# Design review: a nanobody against elongation factor Tu

The target is elongation factor Tu from Eubacteriales.

Target sequence: MSCLNKSDSQSQDKSSIYTVYIRDIFVIRNVGCIAAGVVEGADIRVGDDVDIIDAKGNRLQSKVMKIENPVEGSINIAPAGYAVGILLANINVGQLHSGDIITNEKK

Starting nanobody, numbered sequentially along the chain: EVQLVESGGGVVQPGRSLRLSCAASGFTLSDYIMHWVRQAPGKGLEWIGNIFISGSTLYNPSLKSLVTISRDDSTNTLYLQMNSLRAEDTAIYYCARGSRESLQLFFGDFDSWGKGTLVTVSS

Here is the predicted structure of the unmutated complex.
Amino acid sequence: MSCLNKSDSQSQDKSSIYTVYIRDIFVIRNVGCIAAGVVEGADIRVGDDVDIIDAKGNRLQSKVMKIENPVEGSINIAPAGYAVGILLANINVGQLHSGDIITNEKK
Amino acid sequence: EVQLVESGGGVVQPGRSLRLSCAASGFTLSDYIMHWVRQAPGKGLEWIGNIFISGSTLYNPSLKSLVTISRDDSTNTLYLQMNSLRAEDTAIYYCARGSRESLQLFFGDFDSWGKGTLVTVSS
Repeated sequence: MSCLNKSDSQSQDKSSIYTVYIRDIFVIRNVGCIAAGVVEGADIRVGDDVDIIDAKGNRLQSKVMKIENPVEGSINIAPAGYAVGILLANINVGQLHSGDIITNEKK
Repeated sequence: EVQLVESGGGVVQPGRSLRLSCAASGFTLSDYIMHWVRQAPGKGLEWIGNIFISGSTLYNPSLKSLVTISRDDSTNTLYLQMNSLRAEDTAIYYCARGSRESLQLFFGDFDSWGKGTLVTVSS
């Protein structure tokens, strides 16, 4: 049995890339930091590893912990076009700003 | 007592614009996320958009080019501007206050609703 040796760092399909432009940010006590915006590109999923890119291009790493849609409530998958609130892991108050971008596009 | 009263509905011809108002009392509008929602005859609720405490807005993408939400903090009034109205925009339009005390994360429960204002788009 051979192990397939494939580089996945250069194989990220552009059709699988999403962005969420952060329109607003909320902190809920004992829950964490929530970013609100509209999903563009591909589907975003609970459990995804993401980067948050600020206006200067600095990147923070995070994980999608929860997704809410105003009509459907809590959902595991948000297609492109959905308005969402996204709970982000390990993000402190002040690390996010409106205009920052959430993406799964690898650097 | 928290109250939300919508007004400005009526019969309007296709292609026209209409501005709806939502007068709030019993709370300060800018302390809450405020929403516009509509219900067309025989259909479920459709979220139109919101205005955040910061004043930023977010819209249902299917309606984004047709609607604008604003608020006037000095009169404690929320507005919905609708342009290029079509027959499918016929609905009862409600303003709703987002809960700050909800167990849900962000959009959560709407804890107060107006009675709605009917918009009929008809030639």

Every structure and binding outcome described here comes from computational prediction, with nothing measured experimentally.

## CDR2 against target Asp24 and Phe26

The first candidate is Phe52Ala + Thr57Asp. Binder Phe52 rests against target Asp24, Phe26 and Ala36, while Thr57 hydrogen-bonds through its backbone to target Arg23. The pair ranks far lower than the starting design, which remains the template. No reliable pose emerges, possibly because alanine leaves the ring's space empty.

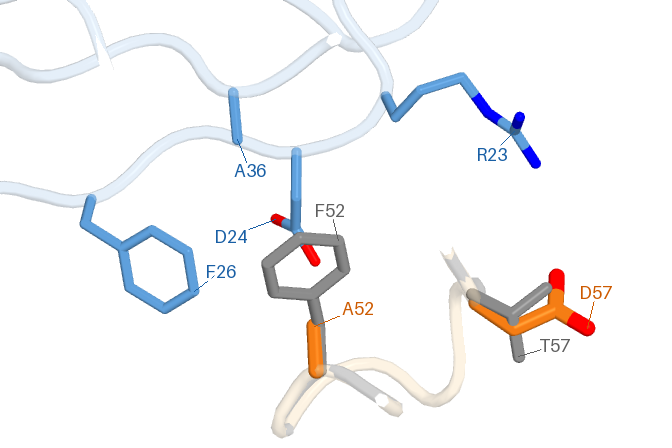
Phe52Ala + Thr57Asp overlaid on the earlier pose, with old side chains gray, new ones orange, and target Arg23, Asp24, Phe26 and Ala36 blue. These views use one predicted model apiece and draw its polar contacts as dashes; the text counts only contacts that most of the models share.

Phe52Tyr + Gln104Lys changes the same ring and a CDR3 glutamine that grazes target Glu68. It is predicted to impair binding severely. The binder cannot be placed with confidence; tyrosine's hydroxyl may fit poorly, though the lysine could also be responsible.

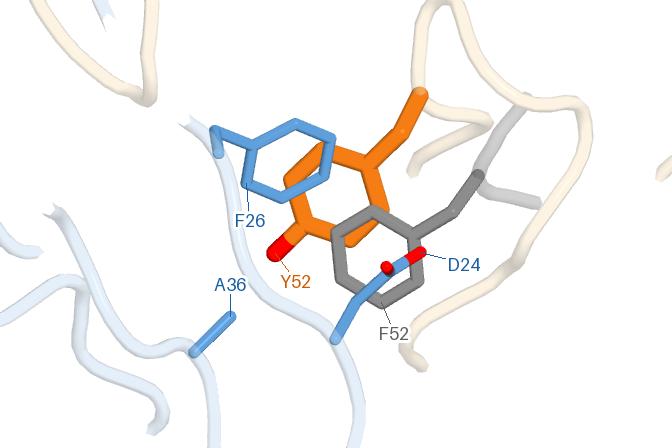
Phe52Tyr beside target Asp24, Phe26 and Ala36.

Phe52Lys + Gln104Arg puts positive charges at those two positions. This candidate underperforms heavily in silico. Its pose is uncertain, but a charge near target Asp24 may be a poor substitute for aromatic packing.

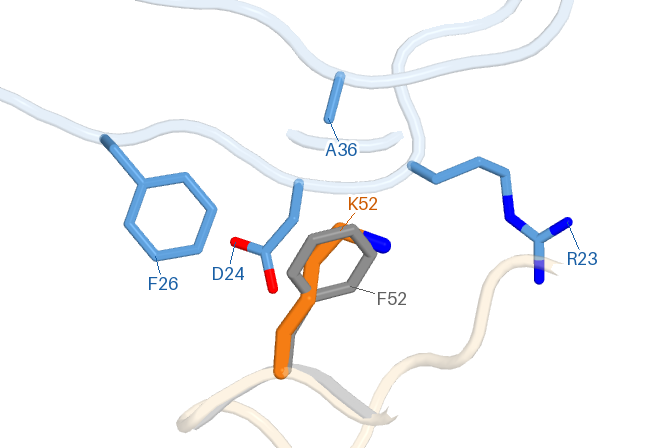
Phe52Lys overlaid on the earlier pose, with target Arg23, Asp24, Phe26 and Ala36.

## CDR3 and the target loop around Pro70

Phe106Ile + Phe107Met replaces two binder rings. The first covers target Phe26, Ile34, Ala36 and Gly85, and the second meets target Asn69, Pro70 and Val84. The candidate ranks lower and is dropped. No dependable pose is found, perhaps because these aliphatic side chains cover the surface less well.

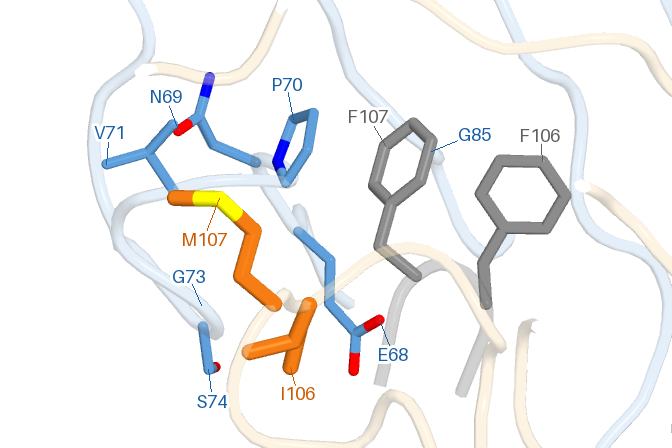
Phe106Ile + Phe107Met overlaid on the earlier pose, near target Glu68, Asn69, Pro70 and Gly85.

Ser102Gly alters a binder residue with no stable target contact. It is predicted to improve binding and becomes the template. Glycine makes no steady contact either, but binder Ser56, Pro61 and Gln104 gain packing against target Asp24, Val38 and Gly73, respectively, while binder Leu105 loses its packing on target Glu68. Extra backbone freedom may let CDR3 settle more favorably.

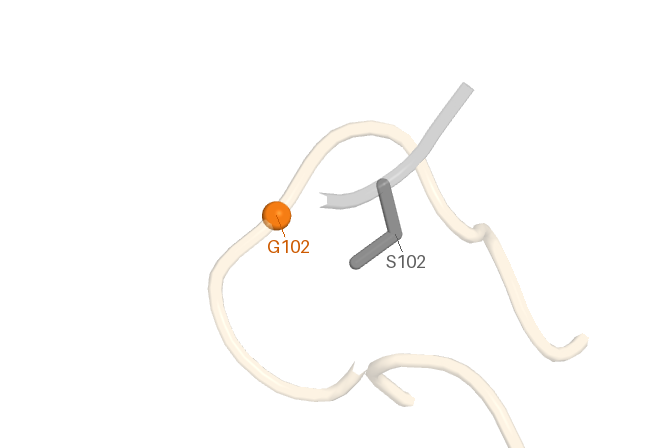
Ser102Gly, with no target residue close enough to draw.

In Ser54Arg + Phe107Arg, the outgoing serine hydrogen-bonds to target Asp24, and the ring lies against target Glu68 to Pro70, Val84 and Gly85. The pair is predicted to destabilize the complex. In a shifted pose, Arg54 forms a salt bridge with target Asp24 and bonds to the target Ile25 backbone, but Arg107 only brushes target Pro70. Lost nonpolar packing probably outweighs the polar gains.

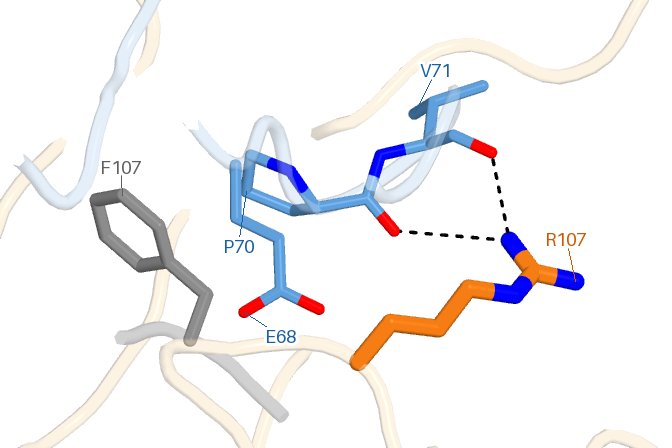
Phe107Arg near target Glu68, Pro70 and Val71, with the old binder overlaid on the new pose.

Next is Gln104Gly + Phe106His. The glutamine contacts target Glu68, Gly73 and Ser74, and the phenylalanine covers a patch including target Phe26, Ile28, Ile34 and Leu87. The candidate outperforms the template in silico and replaces it. The pose shifts: both new residues bond through their backbones to target Glu68, and His106 also bonds to the backbone of target Pro70 and Gly73. Binder Leu103 moves onto target Ile34 and Lys66, plausibly taking over the nonpolar role while histidine holds the loop.

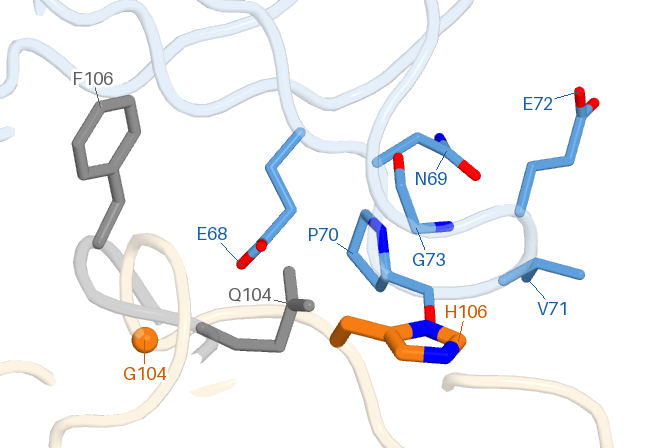
Gln104Gly + Phe106His beside target Glu68 to Gly73, with the old binder overlaid on the new pose.

Ser54Arg + His106Leu exchanges that histidine and the serine bonded to target Asp24. It ranks far lower, with no trustworthy pose. Leucine's side chain cannot form hydrogen bonds, which may matter here, although Arg54 also appears in an earlier losing pair.

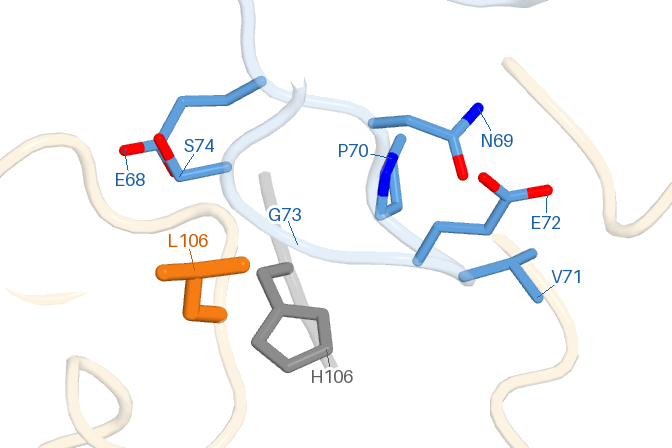
His106Leu beside target Glu68 to Ser74.

## CDR2 and CDR3 across the target's strands

Tyr59Phe removes the hydroxyl from a binder residue that only skims target Val38 and Ala83. This single mutation is predicted to impair binding sharply. Phe59 still skims Val38, while binder Leu103 loses contacts with target Lys66, Glu68 and Leu87. The local contacts do not explain so large an effect; the hydroxyl may support the nanobody's own structure.

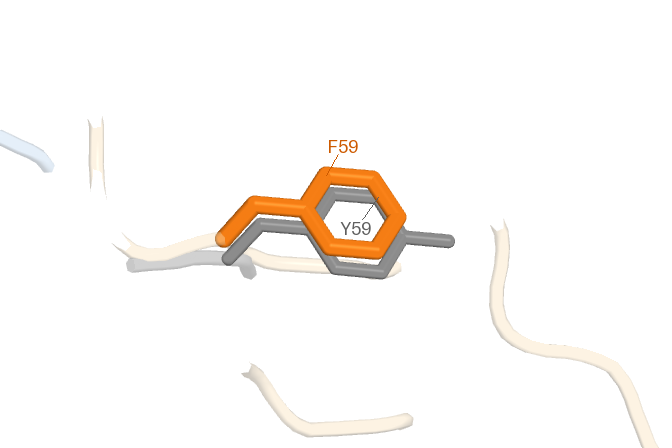
Tyr59Phe, with no target residue near enough to show.

Leu103Phe + Phe107Ile changes a leucine lying against target Ile34, Lys66, Glu68 and Leu87, and a ring touching target Pro70 and Val71. The pair is predicted to stabilize the complex and is carried forward. Phe103 reaches target Ile28 and Gly85, and Ile107 keeps the packing and backbone bond to target Pro70. Binder His106 gains contact with target Val71, though binder residues 104 to 106 lose their backbone bonds to target Glu68. Either mutation could supply the benefit.

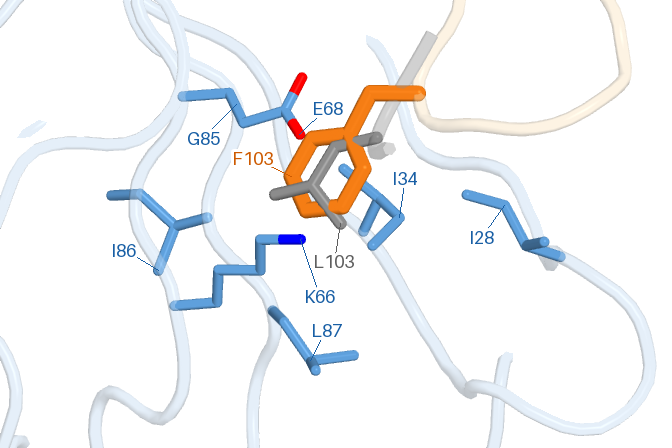
Leu103Phe among target Ile28, Ile34, Lys66, Glu68 and Gly85 to Leu87.

Leu105Glu + Ile107Phe restores the ring beside target Pro70 and replaces a leucine in light contact with target Phe26, Pro70 and Gly85. It underperforms by a wide margin in silico. The pose moves, with Phe107 spreading onto target Ala36, Val84 and Gly85 as binder Ser56 loses contacts with target Arg23 and Asp24. Glu105 grazes target Ile28 and Glu68, likely an unfavorable setting for a negative charge.

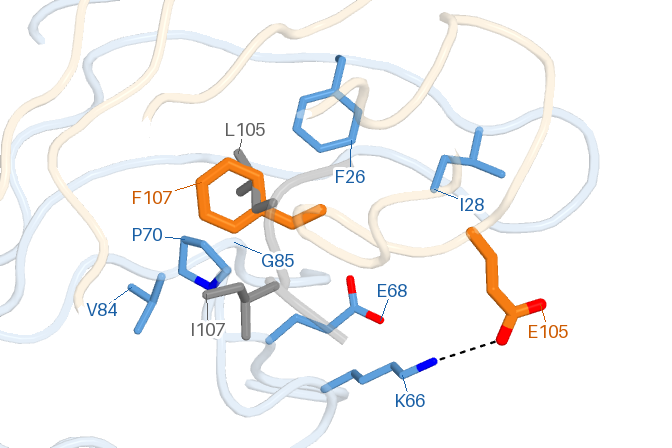
Leu105Glu + Ile107Phe near target Phe26, Ile28, Glu68, Pro70 and Val84, with the old binder overlaid on the new pose.

## The target's Arg23 edge and Ile34 patch

Ser56Tyr + Gly102Val enlarges a serine bonded to target Arg23 and Asp24, and a glycine just reaching target Ile28. The candidate ranks far lower. No clear pose results; tyrosine may be too bulky, or valine may restrict the CDR3 backbone.

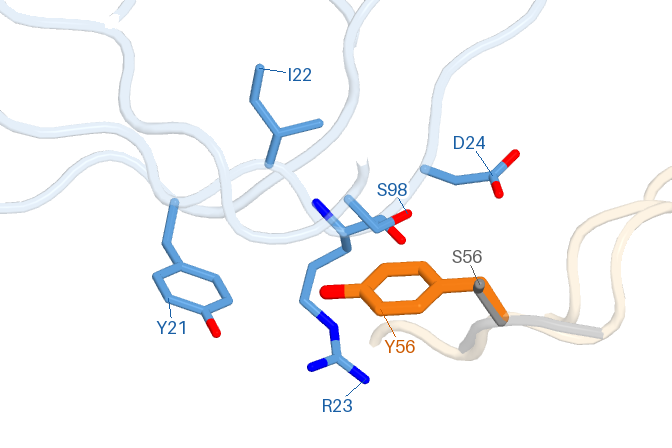
Ser56Tyr overlaid on the earlier pose, with target Tyr21 to Asp24 and Ser98.

Ser56His + Phe103Leu changes the same serine and the ring over target Ile28 and Ile34. Predicted to improve binding, it becomes the template. His56 keeps serine's contacts and adds a hydrogen bond to target Ser98. Leu103 again meets target Leu87, and the backbone of binder residues 103 to 106 bonds to target Glu68 once more, a plausible source of the gain.

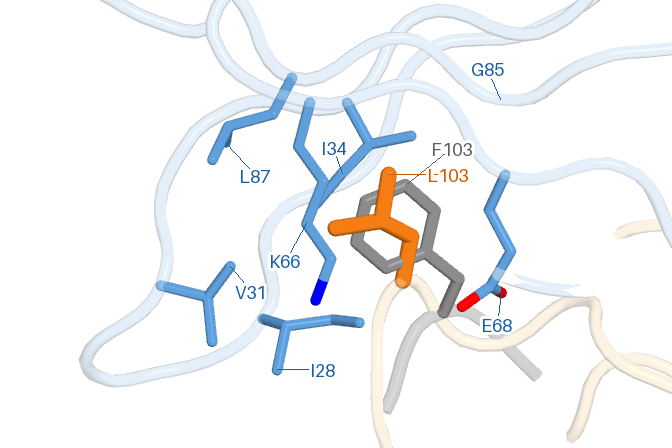
Phe103Leu among target Ile28, Ile34, Lys66, Glu68 and Leu87.

Leu58Phe + Leu103Phe replaces that leucine and another resting on target Arg23, Gly37 and Ala83. It is predicted to destabilize the complex greatly. Phe58 retains only target Ala83, binder His56 loses its bonds to target Arg23 and Asp24, and Phe103 resumes its earlier contacts. Since an earlier template accommodates Phe103, crowding at position 58 seems the likelier cause.

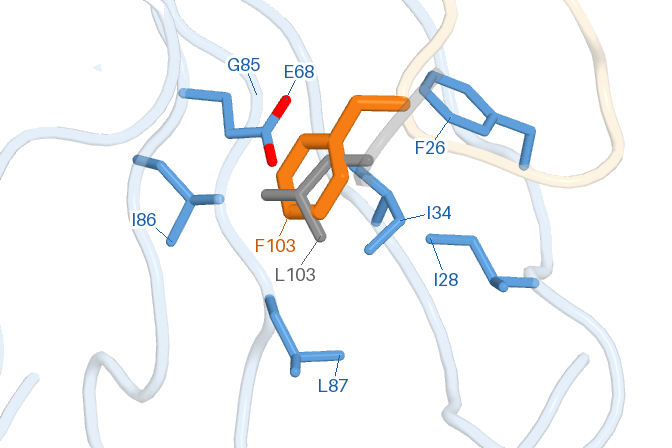
Leu103Phe near target Phe26, Ile28, Ile34, Glu68 and Leu87.

His56Ser + Asp109Asn removes the histidine bonded to target Ser98 and neutralizes a binder charge close to target Glu68. It ranks about level with the template, which stays. Ser56 holds target Arg23 and Asp24, while Asn109 has no lasting contact. Both mutations may matter little, or reduced repulsion may offset the lost bond.

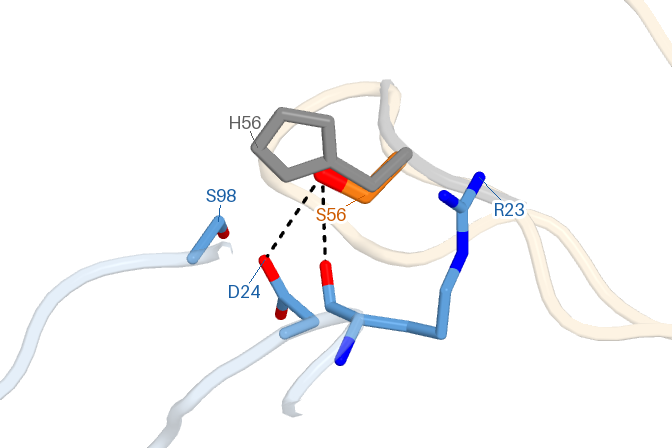
His56Ser beside target Arg23, Asp24 and Ser98.

Phe52Arg + Thr57Gln replaces the ring on target Asp24, Phe26 and Ala36, and the threonine bonded to target Arg23. It strongly underperforms in silico. Arg52 forms a salt bridge with target Asp24 and still touches Phe26 but no longer Ala36, while Gln57 loses the backbone bond. Binder Ile33 also loses its packing on target Phe26, suggesting that the charge pair cannot repay a looser fit.

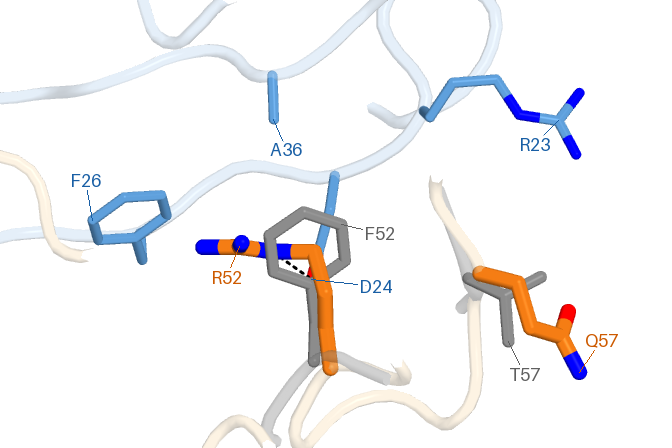
Phe52Arg + Thr57Gln with target Arg23, Asp24, Phe26 and Ala36.

## The interface as a whole

The best design carries Ser56His + Ser102Gly + Gln104Gly + Phe106His + Phe107Ile. It ranks far higher than the start, and its interface is predicted with confidence.

Final sequence: EVQLVESGGGVVQPGRSLRLSCAASGFTLSDYIMHWVRQAPGKGLEWIGNIFISGHTLYNPSLKSLVTISRDDSTNTLYLQMNSLRAEDTAIYYCARGSREGLGLHIGDFDSWGKGTLVTVSS

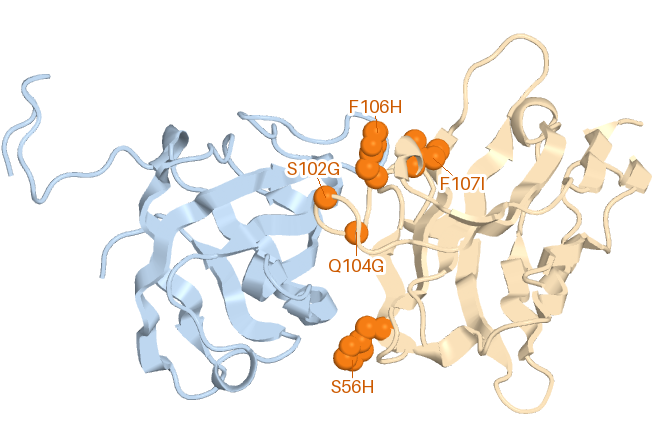
The final complex, with the target pale blue, the binder pale orange, and side chains that differ from the start as orange spheres.

In CDR2, the predictions favor phenylalanine at 52 over target Phe26 and Ala36, leucine at 58 and tyrosine at 59. Binder Ser54, Thr57 and histidine or serine at 56 supply hydrogen bonds along target Arg23 and Asp24.

In CDR3, they favor glycine at 102, the only gain traced to a single mutation. Paired mutations support leucine at 103 on the target's Ile34 patch, glycine at 104, histidine at 106 and a nonpolar residue such as isoleucine at 107, with the loop's backbone bonding to target Glu68 and Pro70.

The predictions argue against removing the hydroxyl of binder Tyr59. With less certainty, because the mutations come in pairs, they also disfavor replacing binder Phe52, placing charges at 54, 105 or 107, using aliphatic residues at 106, and adding bulk at 58 or 102.